A nanobody that binds this target, a DUF86 domain-containing protein from Thermogladius, has to solve a mixed chemical problem. The site is mostly helical, and greasy or aromatic side chains sit close to charges of both signs. A binder must cover the nonpolar parts without burying a charge unpaired or bringing like charges together.

Target: MSSLSLEDMLTSLKKLVDDFEEIIDFAKGIRYASDRKLIKGFIQRLSNALDKTSWLLEEYGKATTGDPLMLKYIQTYHAYLTMVTIPYLKDLLYEALFELEKKGFREECDDLRVLRDRISLFLKASVEV

Starting nanobody: QVQLQESGGGLVQPGGSLRLSCAASGSSTPLNTMGWYRQDPGKGRELVALISLSGIPQYAGSVKGRFTISRDNAKNTVYLEMSSLKPEDTAVYYCNALEVKNYDDSTHFWGQGTQVTVSS

Modelled complex:
Amino acid sequence: MSSLSLEDMLTSLKKLVDDFEEIIDFAKGIRYASDRKLIKGFIQRLSNALDKTSWLLEEYGKATTGDPLMLKYIQTYHAYLTMVTIPYLKDLLYEALFELEKKGFREECDDLRVLRDRISLFLKASVEV
Amino acid sequence: QVQLQESGGGLVQPGGSLRLSCAASGSSTPLNTMGWYRQDPGKGRELVALISLSGIPQYAGSVKGRFTISRDNAKNTVYLEMSSLKPEDTAVYYCNALEVKNYDDSTHFWGQGTQVTVSS
């Protein structure tokens, strides 16, 4: 049973989509980075967003009845997050990893691969609901 | 605070099997994503397997087909069944768990590690 009201869930989904849009903008530039601090900052922001995603997707899977219009908005944002936003970010991570490995950022690339695998888990789990 | 305790490591022959367990204490609710990482001396931690709260697994390519991750949410415990073990599986295995209390409050926890040695 979800502990979130439908309003809180919708608010959280909107905020998470906004967070991922900022992360996507960051990701587009990270393949050009030569500053290790910038790469580590990106890793931290992505890790934080994935933690929020982990919680919210599990709460979404428990969602029950309520206002039909609210439920429709929730479903729309969830679909945008899981079918558009996160998959696009995954593609950007593959591209970034390819470029960053050439530059010798081994530790950072190891961390990014872990996060890519977490994204893959979220995508697999989202089709099971 | 959540504490993770690994068990089940040891010395095994190539081709052998082991079952690792990781019991979580200090949480009143099931932990979210749980998983196993491993580390050779002088290297970073490598993902072995992850499992979602609902039981969906994800494996590193090097262990797919040989290792099985599972969880018991009533016991807040994650397991790693390892078969067809190879010398390259030798490592310290660390349990990892994500505790999420709300949208803005999450913490990753790590166990102390358990040694797995595959040697003839």

Numbering runs sequentially along each chain, not by an antibody scheme. On the target, Trp55, Leu121 and Val114 offer nonpolar surface, Lys15, Lys52, Arg118 and Lys124 carry positive charge, and Asp51, Glu58 and Asp117 carry negative charge. The starting nanobody, the first incumbent, was modelled with its CDR2 near Glu58, Leu121 and Lys124, and its CDR3 near Lys15, Asp51, Lys52 and Trp55. The structures and binding outcomes described here are all computed estimates, and only experiments could confirm them.

### Variant 1: Asn32Leu and Ser52Phe

What was modelled here was Asn32Leu in CDR1 with Ser52Phe in CDR2, and the pair appeared to impair binding to the target severely. The incumbent stayed. Binder Asn32 had only come near target Ser54, Trp55 and Glu58, whereas Leu32 packed against all three. Phe52 gave up Ser52's contact with Leu121 for one with target Ser54, and Leu50 also lost Leu121. Phenylalanine's bulk may have disturbed CDR2, though the pair cannot be separated.

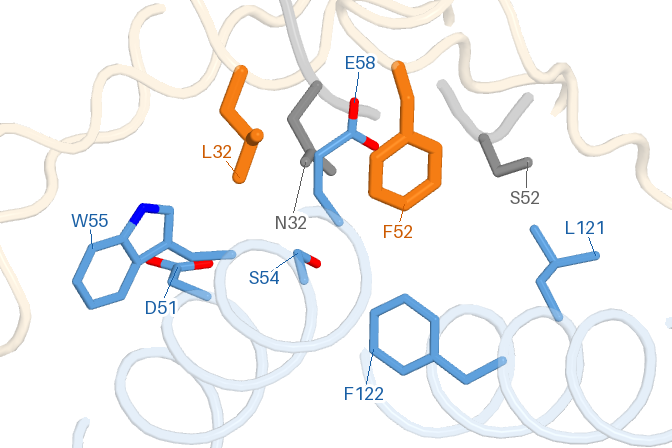
Asn32Leu and Ser52Phe near target residues Ser54, Trp55, Glu58 and Leu121, with the old side chains gray, the new ones orange and the target blue. Each close-up shows one of several predicted models, with close polar atoms joined by dashes; a bond that most other predictions lack is treated as absent in the text.

### Variant 2: Asn102Asp and Asp104Tyr

The predicted grip of the Asn102Asp and Asp104Tyr variant, both edits in CDR3, tightened on the target. It became the incumbent. Asn102 had only approached Trp55, while Asp102 packed on it. Asp104 had formed salt bridges with Lys15 and Lys52; Tyr104 replaced them with a hydrogen bond to Lys15 and packing on Lys52. Tyrosine can combine polar and nonpolar contact, which may suit these lysines, but the gain belongs to the pair.

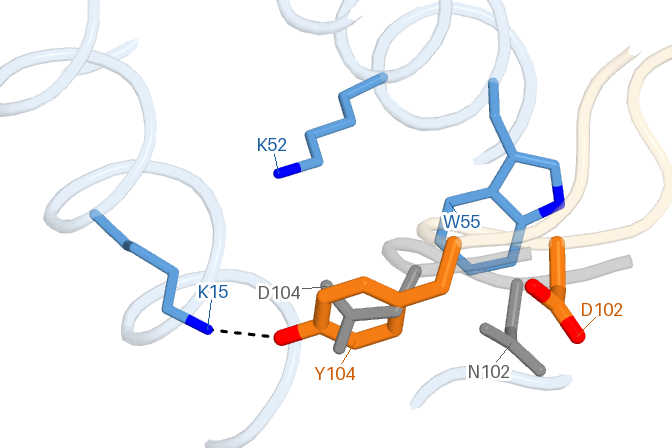
Asn102Asp and Asp104Tyr beside target residues Lys15, Lys52 and Trp55.

### Variant 3: Tyr103Met and Tyr104Thr

In the variant carrying Tyr103Met and Tyr104Thr, neighbors in CDR3, recognition of the target was predicted to be poorer than in the incumbent, which was kept. Met103 still packed on Lys52 and Trp55 and added Ser12. Thr104, however, held no steady contact, losing Tyr104's hydrogen bond to Lys15 and its packing on Lys52. Threonine's smaller side chain may have left that ground uncovered, although Met103 could also have contributed.

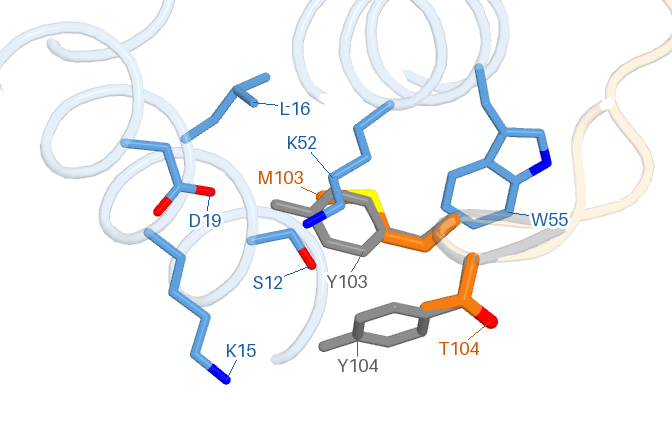
Tyr103Met and Tyr104Thr near target residues Ser12, Lys15, Lys52 and Trp55.

### Variant 4: Asn32His

For the Asn32His variant, predicted affinity for the target fell relative to the incumbent, which stayed in place. Asn32, in CDR1, had hydrogen-bonded to Glu58; His32 packed on Trp55 instead, and the whole pose shifted. Binder residues Ser52 and Ser54 picked up hydrogen bonds to Glu58, but Tyr37 and Leu50 lost their contacts with Asp117. Histidine's larger ring may have been harder to fit here.

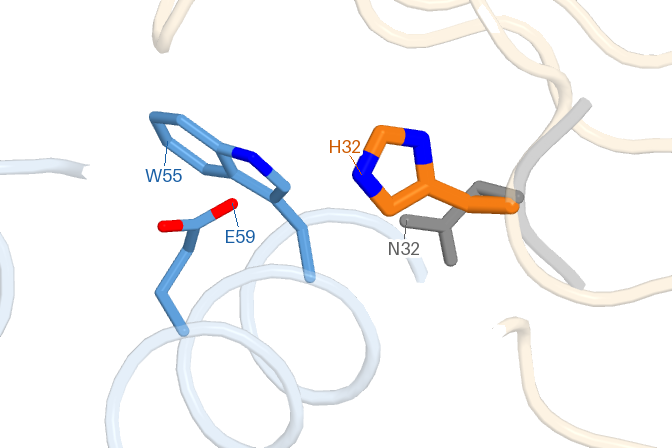
Asn32His near target residues Trp55 and Glu59, with the old binder laid onto the new pose.

### Variant 5: Ile56Asn and Tyr104Asp

What was modelled next was Ile56Asn in CDR2 with Tyr104Asp in CDR3, and the combination was predicted to impair binding to the target. The incumbent remained. Ile56 had packed on Lys124, Ala125 and Glu128, but Asn56 kept no steady contact. Asp104 made a salt bridge with Lys15 while giving up Tyr104's packing on Lys52. Tyr37 and Leu50 also lost Asp117. Asparagine is a poor nonpolar replacement for isoleucine, which may explain part of the loss.

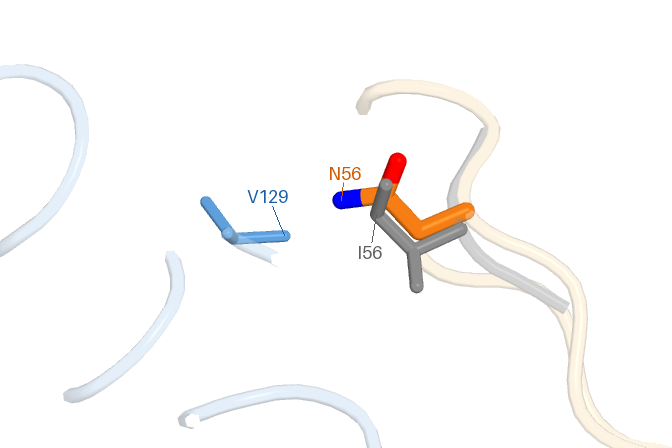
Ile56Asn near target residue Val129, with the old binder laid onto the new pose.

### Variant 6: Lys101Arg

The grip of the Lys101Arg variant on the target was predicted to tighten, and it became the incumbent. The contacts do not explain why. Lysine and arginine at this CDR3 position are both positively charged, and each merely came near Trp55. Elsewhere, contacts were lost: Tyr37 no longer packed on Asp117, Tyr104 lost its hydrogen bond to Lys15, and His108 lost its packing on Arg118.

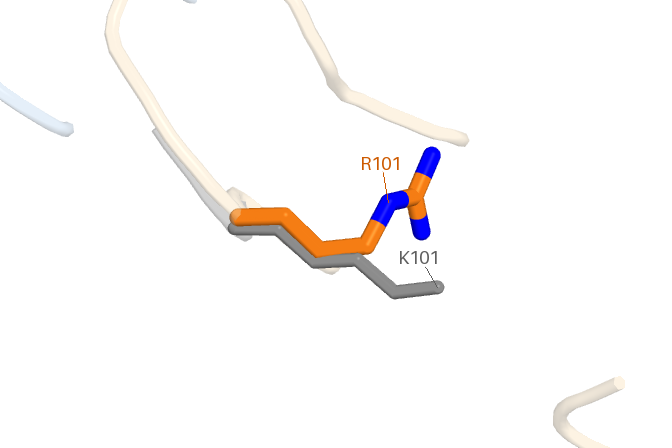
Lys101Arg in CDR3, with no target residue close enough to be drawn.

### Variant 7: Asp102Glu and Tyr104Gly

In the Asp102Glu and Tyr104Gly variant, predicted recognition of the target was far poorer than in the incumbent, which was retained. Asp102 had packed on Trp55 and Tyr104 on Lys52; neither replacement held a steady contact. The pose shifted, and CDR2 lost Leu53's packing on Glu58 and Gln58's hydrogen bond to the backbone of Leu121. Glycine has no side chain to cover Lys52, a likely contributor, but the effect of Glu102 cannot be isolated.

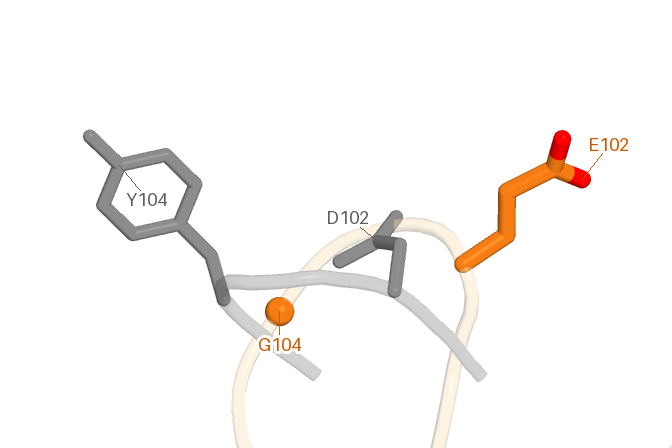
Asp102Glu and Tyr104Gly, with the old binder laid onto the new pose and no target residue close enough to be drawn.

### Variant 8: Gln58Ile and Asp102Leu

For the variant joining Gln58Ile in CDR2 to Asp102Leu in CDR3, predicted affinity for the target fell steeply relative to the incumbent, which stayed. Ile58 kept Gln58's packing on Leu121 but lost Ser120 and the hydrogen bond to Leu121's backbone. Leu102 packed on Leu4 as well as Trp55. Meanwhile Tyr103 lost Lys52 and Trp55, and Tyr104 lost Lys52. Those lost tyrosine contacts may have outweighed the added nonpolar ones.

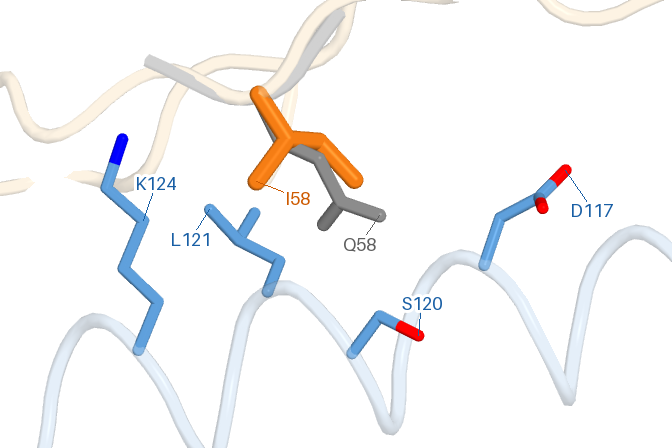
Gln58Ile near target residues Asp117, Ser120, Leu121 and Lys124.

### Variant 9: Leu50Phe and Ser106Asp

What was modelled in this case was Leu50Phe in CDR2 with Ser106Asp in CDR3, and it appeared, by prediction, to impair binding to the target greatly. The incumbent was unchanged. Phe50 packed on Arg118 instead of Asp117. Asp106 gained a salt bridge with Lys52 but lost Ser106's hydrogen bond to Asp51 and packing there. The pose shifted, costing Tyr37 and Leu47 their framework contacts with Val114 and Asp117. A second acid near Asp51 may have been unfavorable.

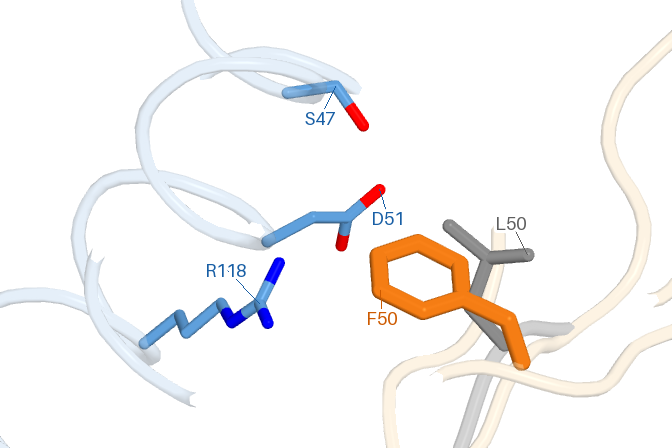
Leu50Phe near target residues Ser47, Asp51 and Arg118, with the old binder laid onto the new pose.

### Variant 10: Ser52Gly

The predicted grip of the Ser52Gly variant on the target loosened markedly, so the incumbent stayed. Ser52, in CDR2, had packed on Leu121; Gly52 only came near Glu58. With no side chain, glycine could not replace the lost contact, and its added flexibility may have hurt too.

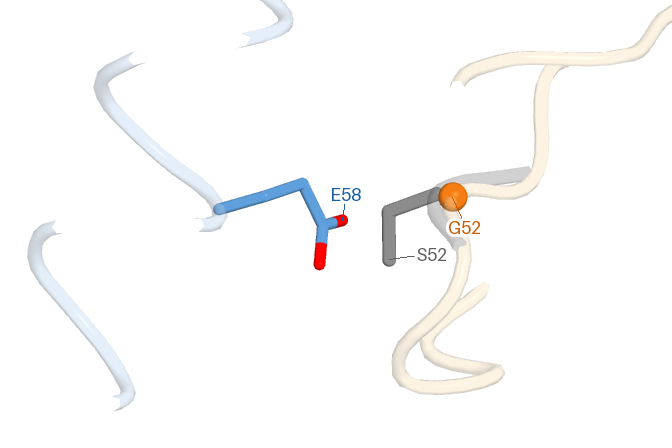
Ser52Gly near target residue Glu58, with the old binder laid onto the new pose.

### Variant 11: Tyr103Met and His108Phe

In the Tyr103Met and His108Phe variant, both edits in CDR3, recognition of the target was predicted to be much poorer than in the incumbent, which was kept. Tyr103 had packed on Ser12, Lys52, Trp55 and Leu56, while His108 had hydrogen-bonded to Asp51 and packed on it. The model gave no dependable placement for the variant, so its new contacts cannot be described. Phenylalanine's side chain cannot hydrogen-bond to Asp51 as histidine's did, a possible part of the loss.

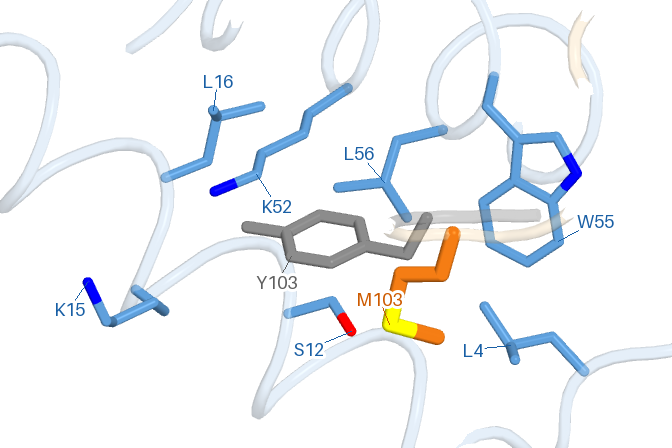
Tyr103Met near target residues Ser12, Lys52, Trp55 and Leu56, with the variant laid onto the earlier design's pose.

### Variant 12: Leu98Phe

For the Leu98Phe variant, predicted affinity for the target dropped sharply relative to the incumbent, which remained. Leu98, in CDR3, had sat near Asp51, target Ser54 and Arg118, without firm contact; Phe98 approached only Asp51. The pose shifted. Tyr103 gained Lys15 and Asp19, but in CDR2 Ser52 lost Leu121, Ile56 lost Lys124 and Gln58 lost Ser120. The larger aromatic ring may not have fitted the original arrangement.

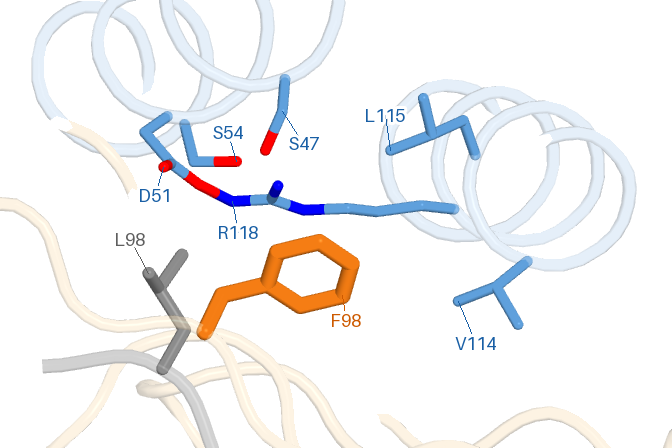
Leu98Phe near target residues Asp51, Ser54, Val114 and Arg118.

### Variant 13: Ser52Lys and Tyr103Phe

What was modelled here was Ser52Lys in CDR2 with Tyr103Phe in CDR3, and it was predicted to impair binding to the target strongly. The incumbent held. Ser52 had packed on Leu121, and Tyr103 on Ser12, Lys52, Trp55 and Leu56. No reliable pose emerged for the variant. A charged lysine is a poor match for nonpolar Leu121, which may have mattered, but the two edits cannot be told apart.

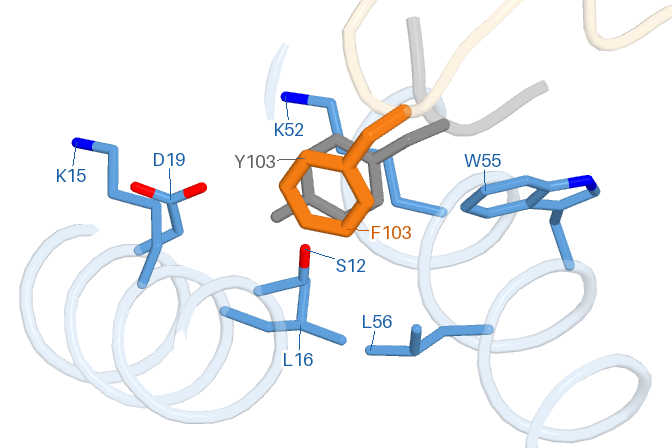
Tyr103Phe near target residues Ser12, Lys52, Trp55 and Leu56.

### Variant 14: Asp102Val

The grip of the Asp102Val variant on the target was predicted to loosen greatly, leaving the incumbent in place. Asp102, in CDR3, had packed on Trp55, and the variant's own placement was too uncertain to read. Valine removes the negative charge, which may matter, yet the known contact with Trp55 does not show why that charge would be needed.

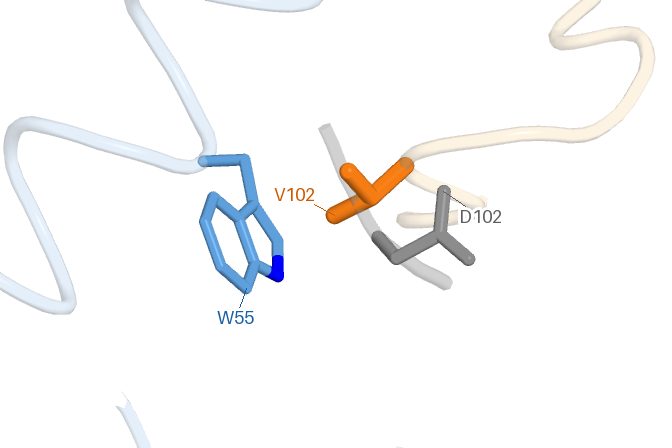
Asp102Val near target residue Trp55, with the variant laid onto the earlier design's pose.

### Variant 15: Asn32Ala

In the Asn32Ala variant, recognition of the target was predicted to be far poorer than in the incumbent, which stayed. Asn32, in CDR1, had only come near target Ser54 and Glu58 in this incumbent, and the variant yielded no trustworthy pose. Alanine removes the polar side chain facing Glu58, a plausible but unproven cause of so large a drop.

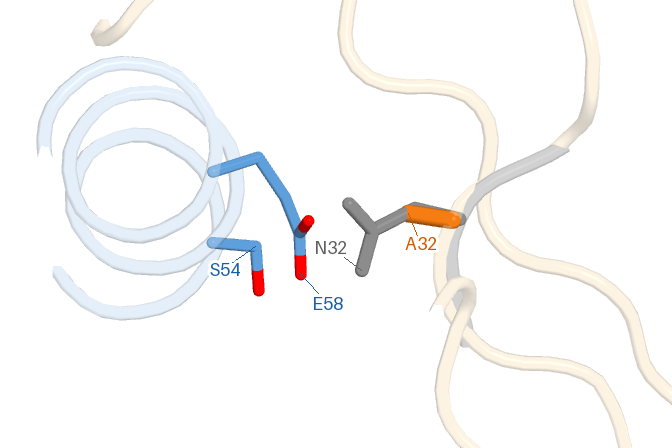
Asn32Ala near target residues Ser54 and Glu58, with the variant laid onto the earlier design's pose.

### Variant 16: Ile56Arg and Tyr104Phe

For the variant with Ile56Arg in CDR2 and Tyr104Phe in CDR3, predicted affinity for the target fell heavily relative to the incumbent, which was kept. Arg56 held Ala125 but lost Lys124, and Phe104 packed on Lys15 rather than Lys52. Binder residues Ser52 and Ser54 gained hydrogen bonds to Glu58, while Ser52 lost Leu121 and both Tyr37 and Leu50 lost contacts with Asp117. Placing arginine near Lys124 may have brought unfavorable like charges together.

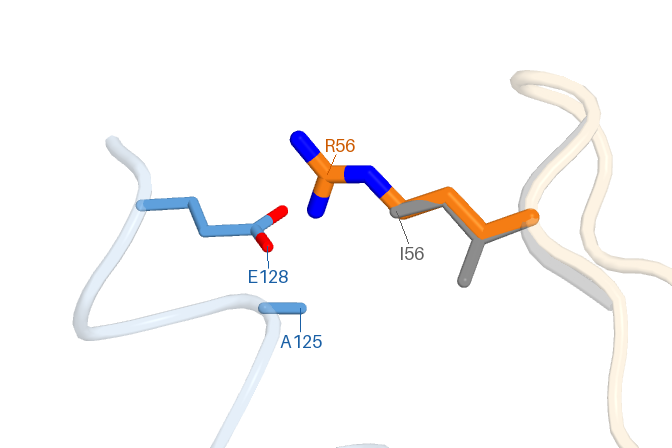
Ile56Arg near target residues Ala125 and Glu128, with the old binder laid onto the new pose.

### Variant 17: Gln58Ile

What was modelled in this case was Gln58Ile alone, and it appeared to enhance predicted binding to the target, making it the new incumbent. Gln58, in CDR2, had packed on Ser120 and Leu121 and hydrogen-bonded to Leu121's backbone. Ile58 gave up that hydrogen bond and packed on Leu121 and Lys124. A nonpolar side chain may suit Leu121 better. Since the same edit had failed alongside Asp102Leu, the leucine at 102 was the likely liability in that pair.

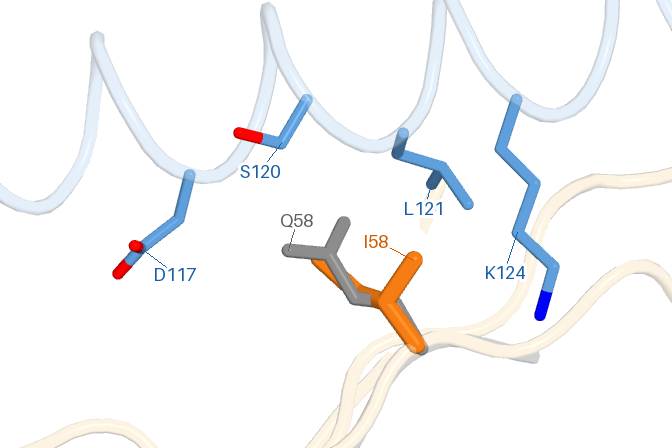
Gln58Ile near target residues Asp117, Ser120, Leu121 and Lys124.

### What this target wants from a binder

The last incumbent was the best design overall, and it was predicted to bind far better than the starting nanobody. It carries Gln58Ile, Lys101Arg, Asn102Asp and Asp104Tyr.

Final nanobody: QVQLQESGGGLVQPGGSLRLSCAASGSSTPLNTMGWYRQDPGKGRELVALISLSGIPIYAGSVKGRFTISRDNAKNTVYLEMSSLKPEDTAVYYCNALEVRDYYDSTHFWGQGTQVTVSS

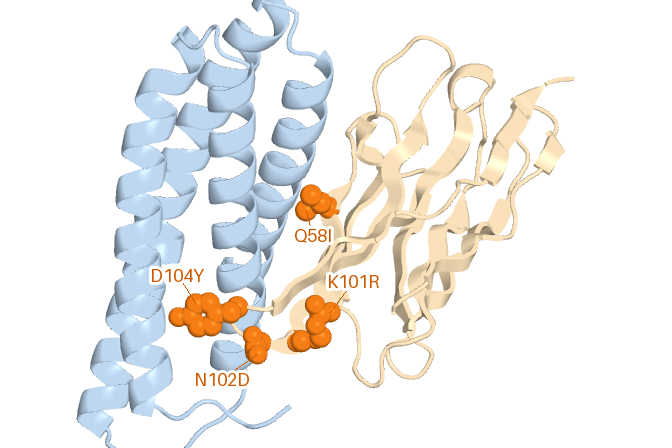
The whole final complex, with the target pale blue, the binder pale orange and the side chains that differ from the start shown as orange spheres.

In CDR2, the predictions favor nonpolar side chains at 56 and 58, where isoleucine meets Leu121, Lys124 and Ala125. Asparagine and arginine at 56 fared poorly, though only in pairs. Position 52 favors small but not bare serine: glycine failed alone, and phenylalanine and lysine failed in pairs. Leu50 is best left alone, with the caution that phenylalanine there was tested only beside another edit.

In CDR1, Asn32 looks worth keeping, since histidine and alanine each lost ground alone and leucine did so in a pair.

In CDR3, position 102 favors aspartate beside Trp55. Valine failed alone, leucine appears harmful, and glutamate remains unresolved. Tyrosine is favored at 103, over Ser12, Lys52 and Trp55, and at 104, over Lys52, but every alternative at either position came with a second edit. Leu98 should not be enlarged to phenylalanine. Ser106 and His108 both hydrogen-bond to Asp51 and are sensible to keep, on paired evidence only. Arginine at 101 is favored for reasons the contacts do not reveal.

Broadly, the predictions favor nonpolar cover over Leu121, tyrosines near the lysines and polar partners for Asp51 and Glu58. They advise against added bulk at 98 and against trading away established contacts for a single new salt bridge.